A tryptophan flanked by lysines and tyrosines lies on a helix near the start of the target, an RNA polymerase sigma-70 region 4 domain-containing protein from Mammaliicoccus. That helix and a lysine-rich stretch at the C-terminus formed the site for a ranked series of nanobody variants. All structures and changes in binding described here were computed, not measured.

Target sequence: MTSILNDLKAYKWYQMSWIHEYKELENEYMRLLESLELITLEFDRWNKGDLFRKNNYVTVLQKKQELLLQKESVDIDIKLLKERMDNIVKVYSINNCLENKILILKHVEHKTLRQISEELGYSESYIRNKHAKIRKALNF

Starting nanobody: QLQLVESGGGLVQAGGSLRLSCTASGSIDIARWFRQGPGKEREFVAVITWDSGKTYYVDSVKGRFTISRDNAKNTLYLQMNSLKSEDTAVYYCAVIELVDDDEPYWGKGTRVTVSS

This is the structural model for those sequences.
Amino acid sequence: MTSILNDLKAYKWYQMSWIHEYKELENEYMRLLESLELITLEFDRWNKGDLFRKNNYVTVLQKKQELLLQKESVDIDIKLLKERMDNIVKVYSINNCLENKILILKHVEHKTLRQISEELGYSESYIRNKHAKIRKALNF
Amino acid sequence: QLQLVESGGGLVQAGGSLRLSCTASGSIDIARWFRQGPGKEREFVAVITWDSGKTYYVDSVKGRFTISRDNAKNTLYLQMNSLKSEDTAVYYCAVIELVDDDEPYWGKGTRVTVSS
């Protein structure tokens, strides 16, 4: 009986390691969003900005088309990455243990520990202590 | 406070083998190995339950790495075979003590470098 409980808890902690892959994907997602912002700023320079005014019409059209193709490529990568992140959450949200609920609310939905405590029906102190222990157990 | 002392890290050529050890000063319920590669998040590698010996592995190491324990020596092992350059990381021993509401403990890590 105790051995079975320990086995179930080991599997629970093994499953919650999804957080490491999710954070890695989230970092890449943020880098892609930054790349998209830079492409958009460069497009504005060619579309109505200083580079529009300094260059001939053919060069402007070529550069605008080049940037639109780059933007489309980055938009596709962002969509695919977001789909991968959403699938991880969908797969691992089936685990309804308290620790996994805290991970999702805090690190996927970006809620405060106070909001989490109110939503789950626990004291803020309890959720704060639980979250600290989870972070320590998974080291993130 | 439970103490964890890792050893066995080093430099090894691709295709080679290495065994990591971790000795604990107190009781263990769940023992784990993690690793952190250069510029990466720390990632799970393997887990073993101390009493029943059930194991789970991250997919990237299945068939190459074996987690084990020696209850008499209170020591956790990671046998790493067919090493690849992507296995280069600091490897961490980690333990959960279930009696104290899943209290976690971590070692300081041991460095493994796999050269091509």

Numbering is sequential along each chain and follows no antibody scheme. Every change was made in the nanobody, on the running best.

The first variant combined D100N and D102S in the binder's third loop and gave a large predicted loss. D100 had only grazed target K133, but D102 had formed salt bridges with target K9 and K12 and a hydrogen bond to W13, despite the like charge of E99 nearby. The variant could not be placed reliably. Removing acids beside so many lysines is a plausible cause, though the changes were not separated.

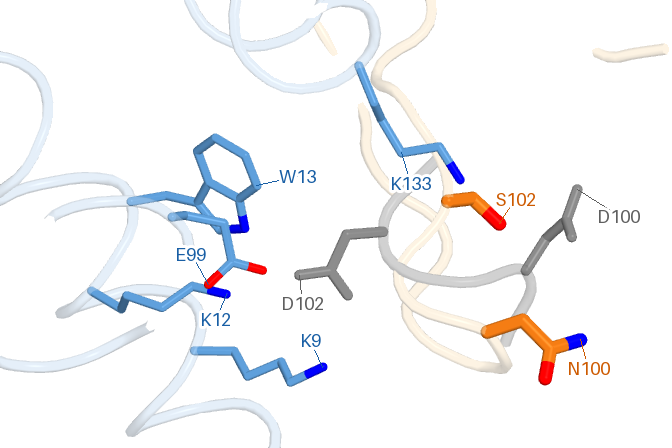
D102S and D100N overlaid on the earlier complex near target K9, K12, W13, E99 and K133, with old side chains gray, new ones orange and target residues blue. Here and below, any dashes link polar atoms that lie close in one sampled model; some don't hold up in repeat predictions, and the text doesn't count them.

With D51L, the nanobody was far less likely to bind, by the model. The aspartate, in the second loop, had rested against target S3 and close to D7. Leucine removed that pairing of like charges, yet no dependable complex emerged, perhaps because a branched hydrophobic group suits this polar edge poorly.

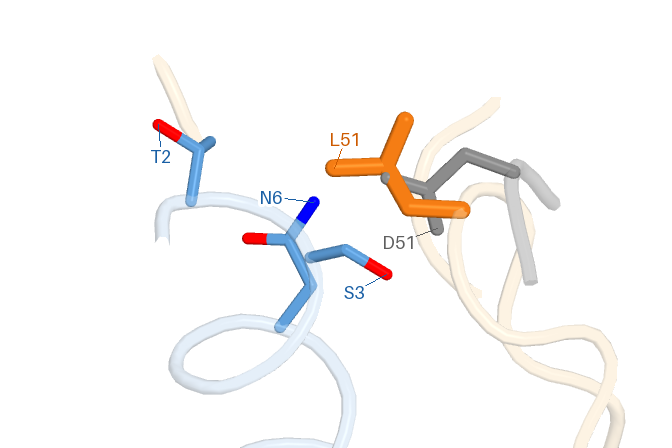
D51L overlaid on the earlier complex beside target T2, S3 and N6.

D51G with P104T produced a predicted gain and became the running best. Glycine made no lasting contact and took an acid away from target D7. T104 kept the proline's contacts with target K136 and A137, gave up K133 and added a backbone hydrogen bond to K136, while binder D102 lost its salt bridge to target K12. Either change could account for the gain.

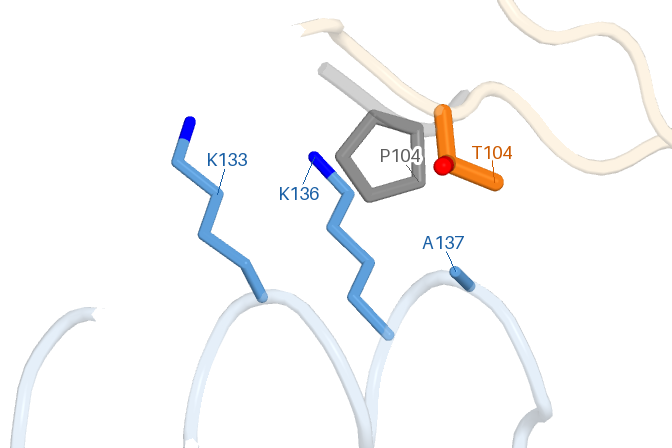
P104T with target K133, K136 and A137.

Pairing I30H with E103Y brought a large predicted loss. I30, in the first loop, had lain against target K9 and A10, and E103 had formed salt bridges with target K133 and K136. The variant had no reliable placement, which could reflect a more polar residue at the first spot, the missing charge at the second, or both.

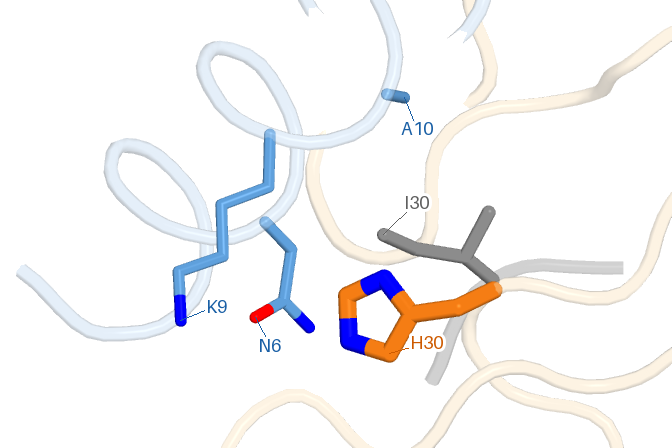
I30H overlaid on the earlier complex near target N6, K9 and A10.

G51E, S52T and E103D together left predicted binding about level, and the running best stood. E51 reached target S3, and T52 kept the hydrogen bond to target D7 while also pressing against it. The shorter D103 still paired with target K133 but no longer with K136. Small additions and losses may have cancelled.

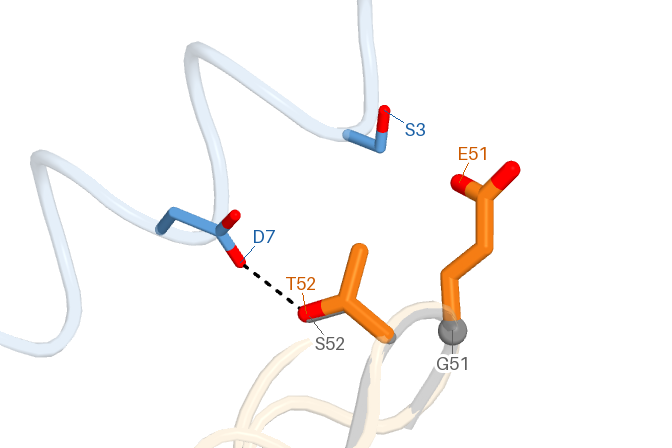
S52T and G51E with target S3 and D7.

I30T alone made binding far less likely, by the model, and left no trustworthy complex. Threonine is branched like isoleucine but is smaller and carries a hydroxyl. The methyl of target A10 and the hydrocarbon stem of K9 probably favor a nonpolar partner.

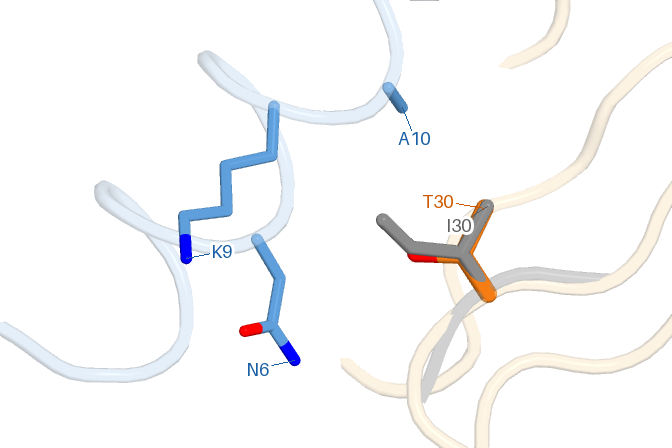
I30T overlaid on the earlier complex near target N6, K9 and A10.

The variant carrying D29A, V47L and G51D showed a predicted gain and took over as the running best. Binder V47 had only brushed target A10 and Y14, whereas the longer leucine settled against A10. A29 remained at the fringe of target N6, and the restored D51 just reached S3. Elsewhere, binder D102 gained a salt bridge to target K130, T49 lost its hydrogen bond to target D7, and L98 left target N6 and K9. Closer packing over A10 is a reasonable explanation, but V47L was never tested alone.

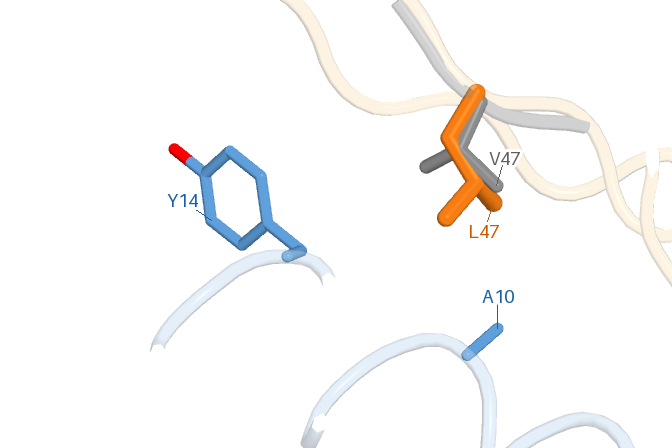
V47L with target A10 and Y14.

I30W resulted in a predicted loss. The indole kept the contacts with target K9 and A10 and extended to N6 and W13. However, binder I96 came away from target W13, and D102 lost its salt bridge to target K130. The larger ring seems to have made its contacts at the expense of its neighbors.

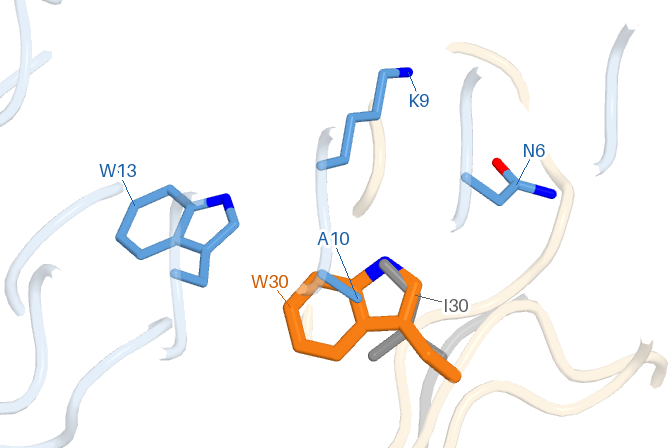
I30W with target N6, K9, A10 and W13.

Combining I30D, Y56W and T104Y led to a large predicted loss, with no credible arrangement of the two chains. Aspartate put a charge where isoleucine had met target K9 and A10. Tryptophan enlarged the ring that had lain against target Y11 and Y14, and tyrosine added bulk beside target K136 and A137. Any of these could have contributed.

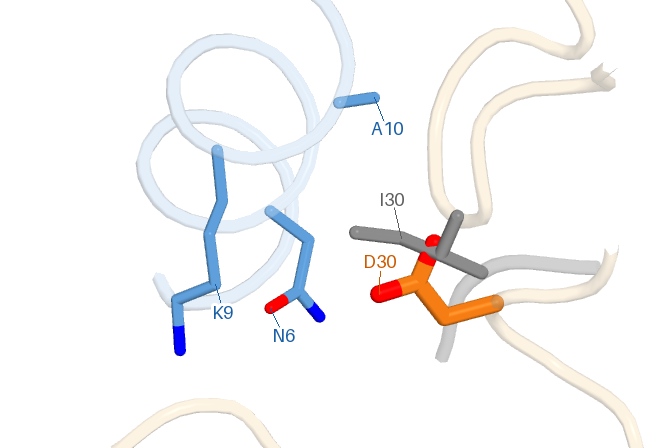
I30D overlaid on the earlier complex near target N6, K9 and A10.

A variant with Y56R, I96P and T104I was much less likely to bind, by the model, and its position on the target was uncertain. It replaced the aromatic partner of target Y11 and Y14 with a charged chain, removed the isoleucine touching target W13, and altered the residue beside target A137. Proline may also have distorted the base of the third loop, although its share is unknown.

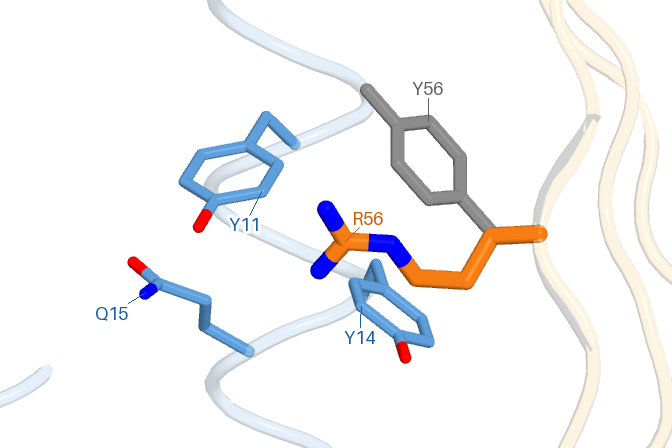
Y56R overlaid on the earlier complex near target Y11, Y14 and Q15.

For S52P the result was a large predicted loss. The serine had hydrogen-bonded to target D7, as threonine also did earlier. Proline has neither a hydroxyl nor a backbone NH to donate, and it constrains the loop, which may be why no reliable complex formed.

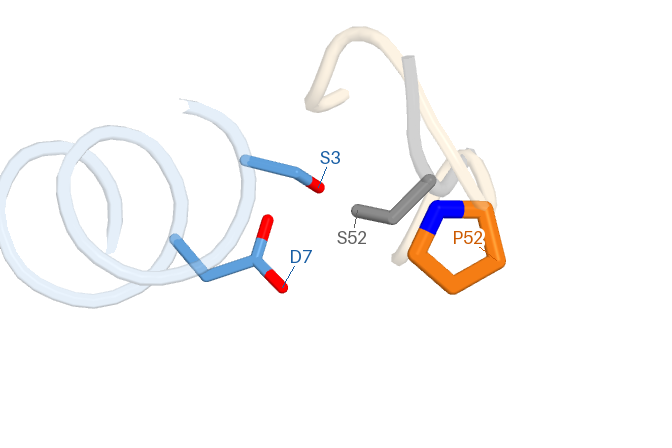
S52P overlaid on the earlier complex beside target S3 and D7.

D102S, this time by itself, caused a large predicted loss. In the running best, the aspartate paired with target K130 and lay against K133, whereas serine merely skimmed K136. Binder T104 also left target A137, and W106 lost its hydrogen bond to the backbone of target K136, though T49 regained its bond to target D7. The acid appears to help hold the third loop against the target's lysines.

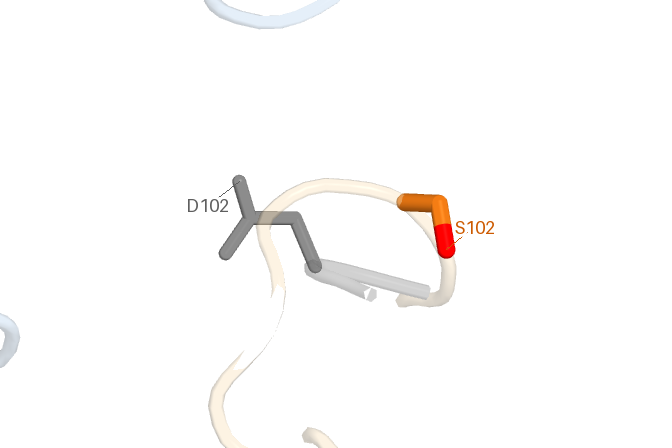
D102S with the earlier binder overlaid on the new complex and no target residue near enough to draw.

D51S left the nanobody far less likely to bind, by the model, and without a dependable placement. The aspartate had made only glancing contact with target S3, and variants containing glycine or glutamate here had been tolerated. The contacts do not explain this result.

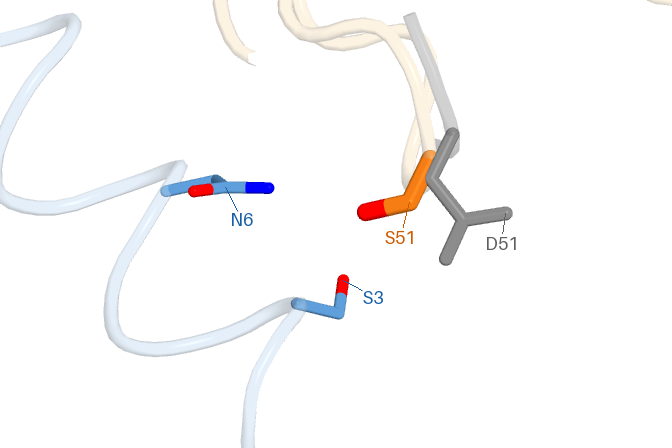
D51S with target S3 and N6.

T104P, a return to the starting residue, yielded a predicted gain and became the running best. Proline gave up the backbone hydrogen bond to target K136 and the contact with A137, retaining only a light touch on K136. Binder I30 and R32 now reached target W13, and E43 met target H20. In exchange, binder F34, R42 and D102 lost contacts with target H20, N139 and K130, respectively. Proline may have helped indirectly, by shaping the loop so that the binder closed around W13.

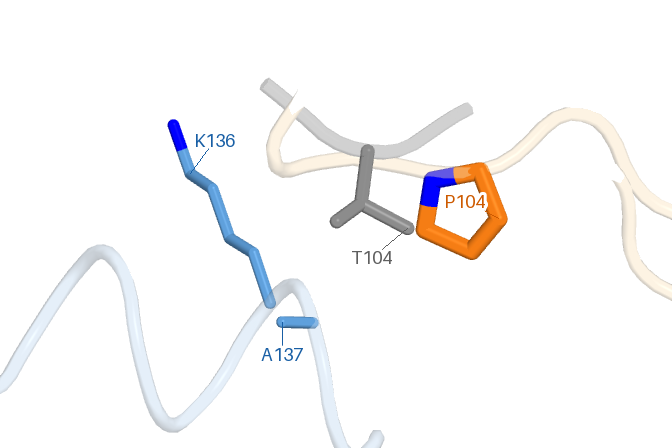
T104P with target K136 and A137.

Together, I30V, R32G and I96Q gave a large predicted loss. All three original side chains had touched target W13, and R32 had also hydrogen-bonded to the backbone of target A137. The nanobody shifted to a different orientation, with V30 against target L8 and Y11, Q96 bonded to target K12, and G32 making no stable contact. Dismantling the group around W13 is a likely reason.

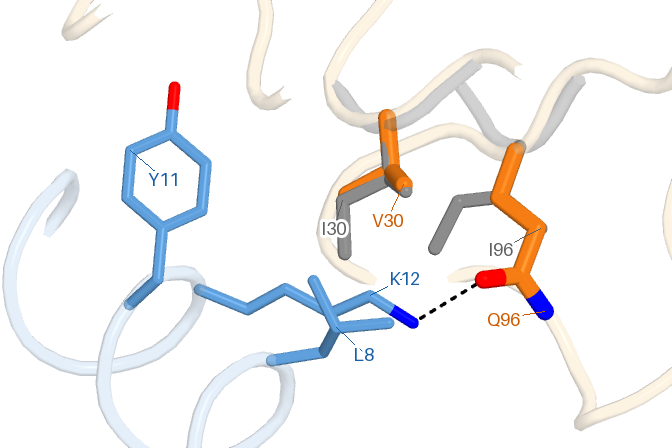
I30V and I96Q near target L8, Y11 and K12, with the earlier binder overlaid on the new complex.

With I30W, S52N and Y56M, binding was much less likely, by the model, and no convincing complex was found. Tryptophan at position 30 had already been unfavorable alone. Here the binder also lost the serine that bonded to target D7 and the ring that covered target A10, Y11 and Y14, which may have deepened the loss.

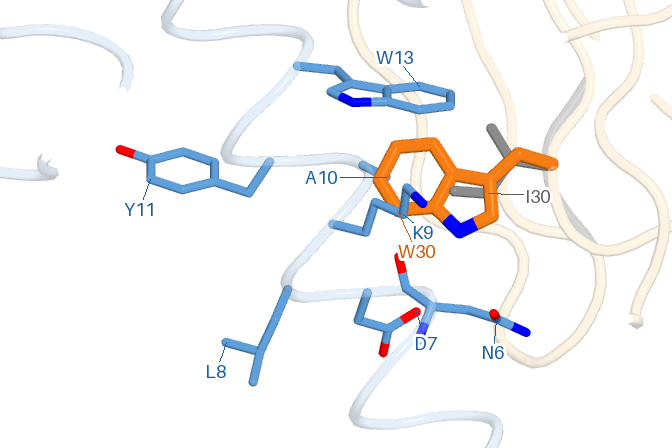
I30W overlaid on the earlier complex among target residues including N6, K9, A10 and W13.

Y56F, V99L and D101N amounted to a large predicted loss. Y56 had lain against target A10, Y11 and Y14, and V99 against target L5, N6 and K9. Both V99 and D101 had made backbone hydrogen bonds to that lysine. Each change was conservative, removing a hydroxyl, adding a carbon or neutralizing a charge, yet the variant could not be positioned reliably. The contacts do not show which mattered.

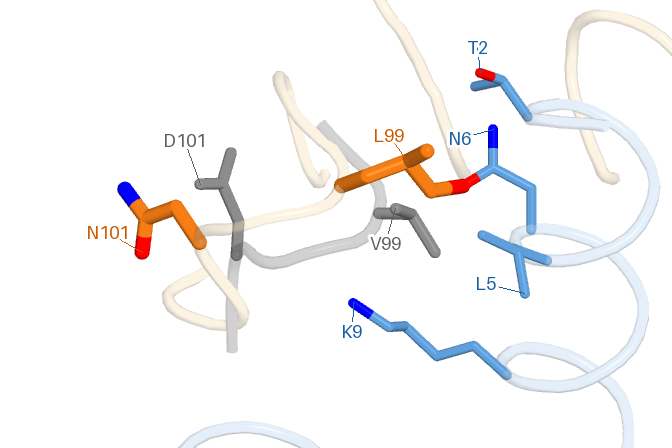
V99L and D101N with target T2, L5, N6 and K9.

R32L made the nanobody far less likely to bind, by the model. Arginine had spanned both parts of the site, lying against target W13 while bonding to the backbone of A137. Leucine is shorter and its side chain cannot donate that bond, which may explain the lack of a reliable complex.

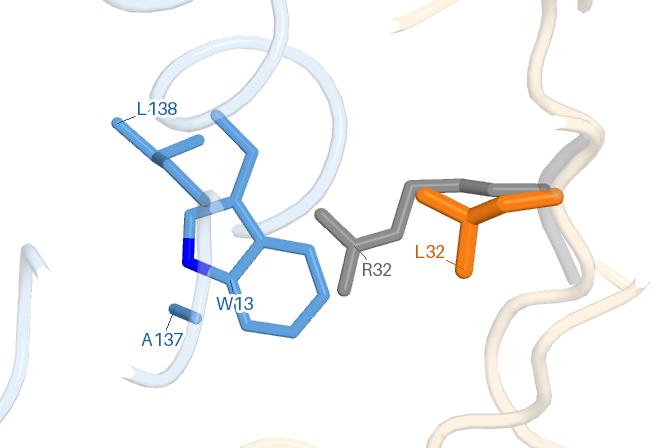
R32L overlaid on the earlier complex near target W13, A137 and L138.

The best design overall was the one obtained with T104P. Because positions 51 and 104 had returned to their original residues, it differed from the start only by D29A and V47L. It showed a large predicted gain over the start, with moderate confidence in the modelled interface.

Final nanobody: QLQLVESGGGLVQAGGSLRLSCTASGSIAIARWFRQGPGKEREFVALITWDSGKTYYVDSVKGRFTISRDNAKNTLYLQMNSLKSEDTAVYYCAVIELVDDDEPYWGKGTRVTVSS

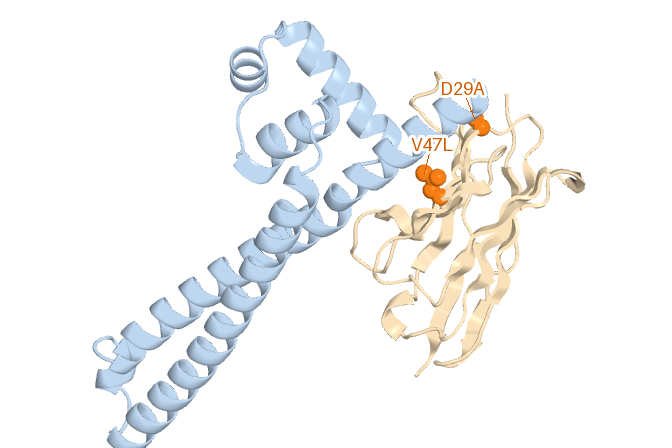
The whole final complex, with the target pale blue, the binder pale orange and side chains that differ from the start as orange spheres.

The predictions favored a binder that surrounded target W13 and covered the neighboring K9 and A10. Binder I30, R32 and I96 did this, supported by L47 and V99. The clearest evidence was for a medium-sized nonpolar side chain at 30 and an arginine at 32 that could also reach the target's C-terminal backbone. Around that center, the model favored an acid at 102 facing the target's lysines, proline over threonine at 104, and a small hydroxyl-bearing residue at 52 for target D7. Alanine at 29, leucine at 47, an acid at 103 and tyrosine at 56, against target Y11 and Y14, were supported only by combined changes.

The changes to avoid, by the same predictions, were polar or bulky residues at 30, leucine in place of R32, proline at 52 and loss of the charge at 102. Leucine and serine at 51 were also strongly disfavored, even though that position made little contact with the target.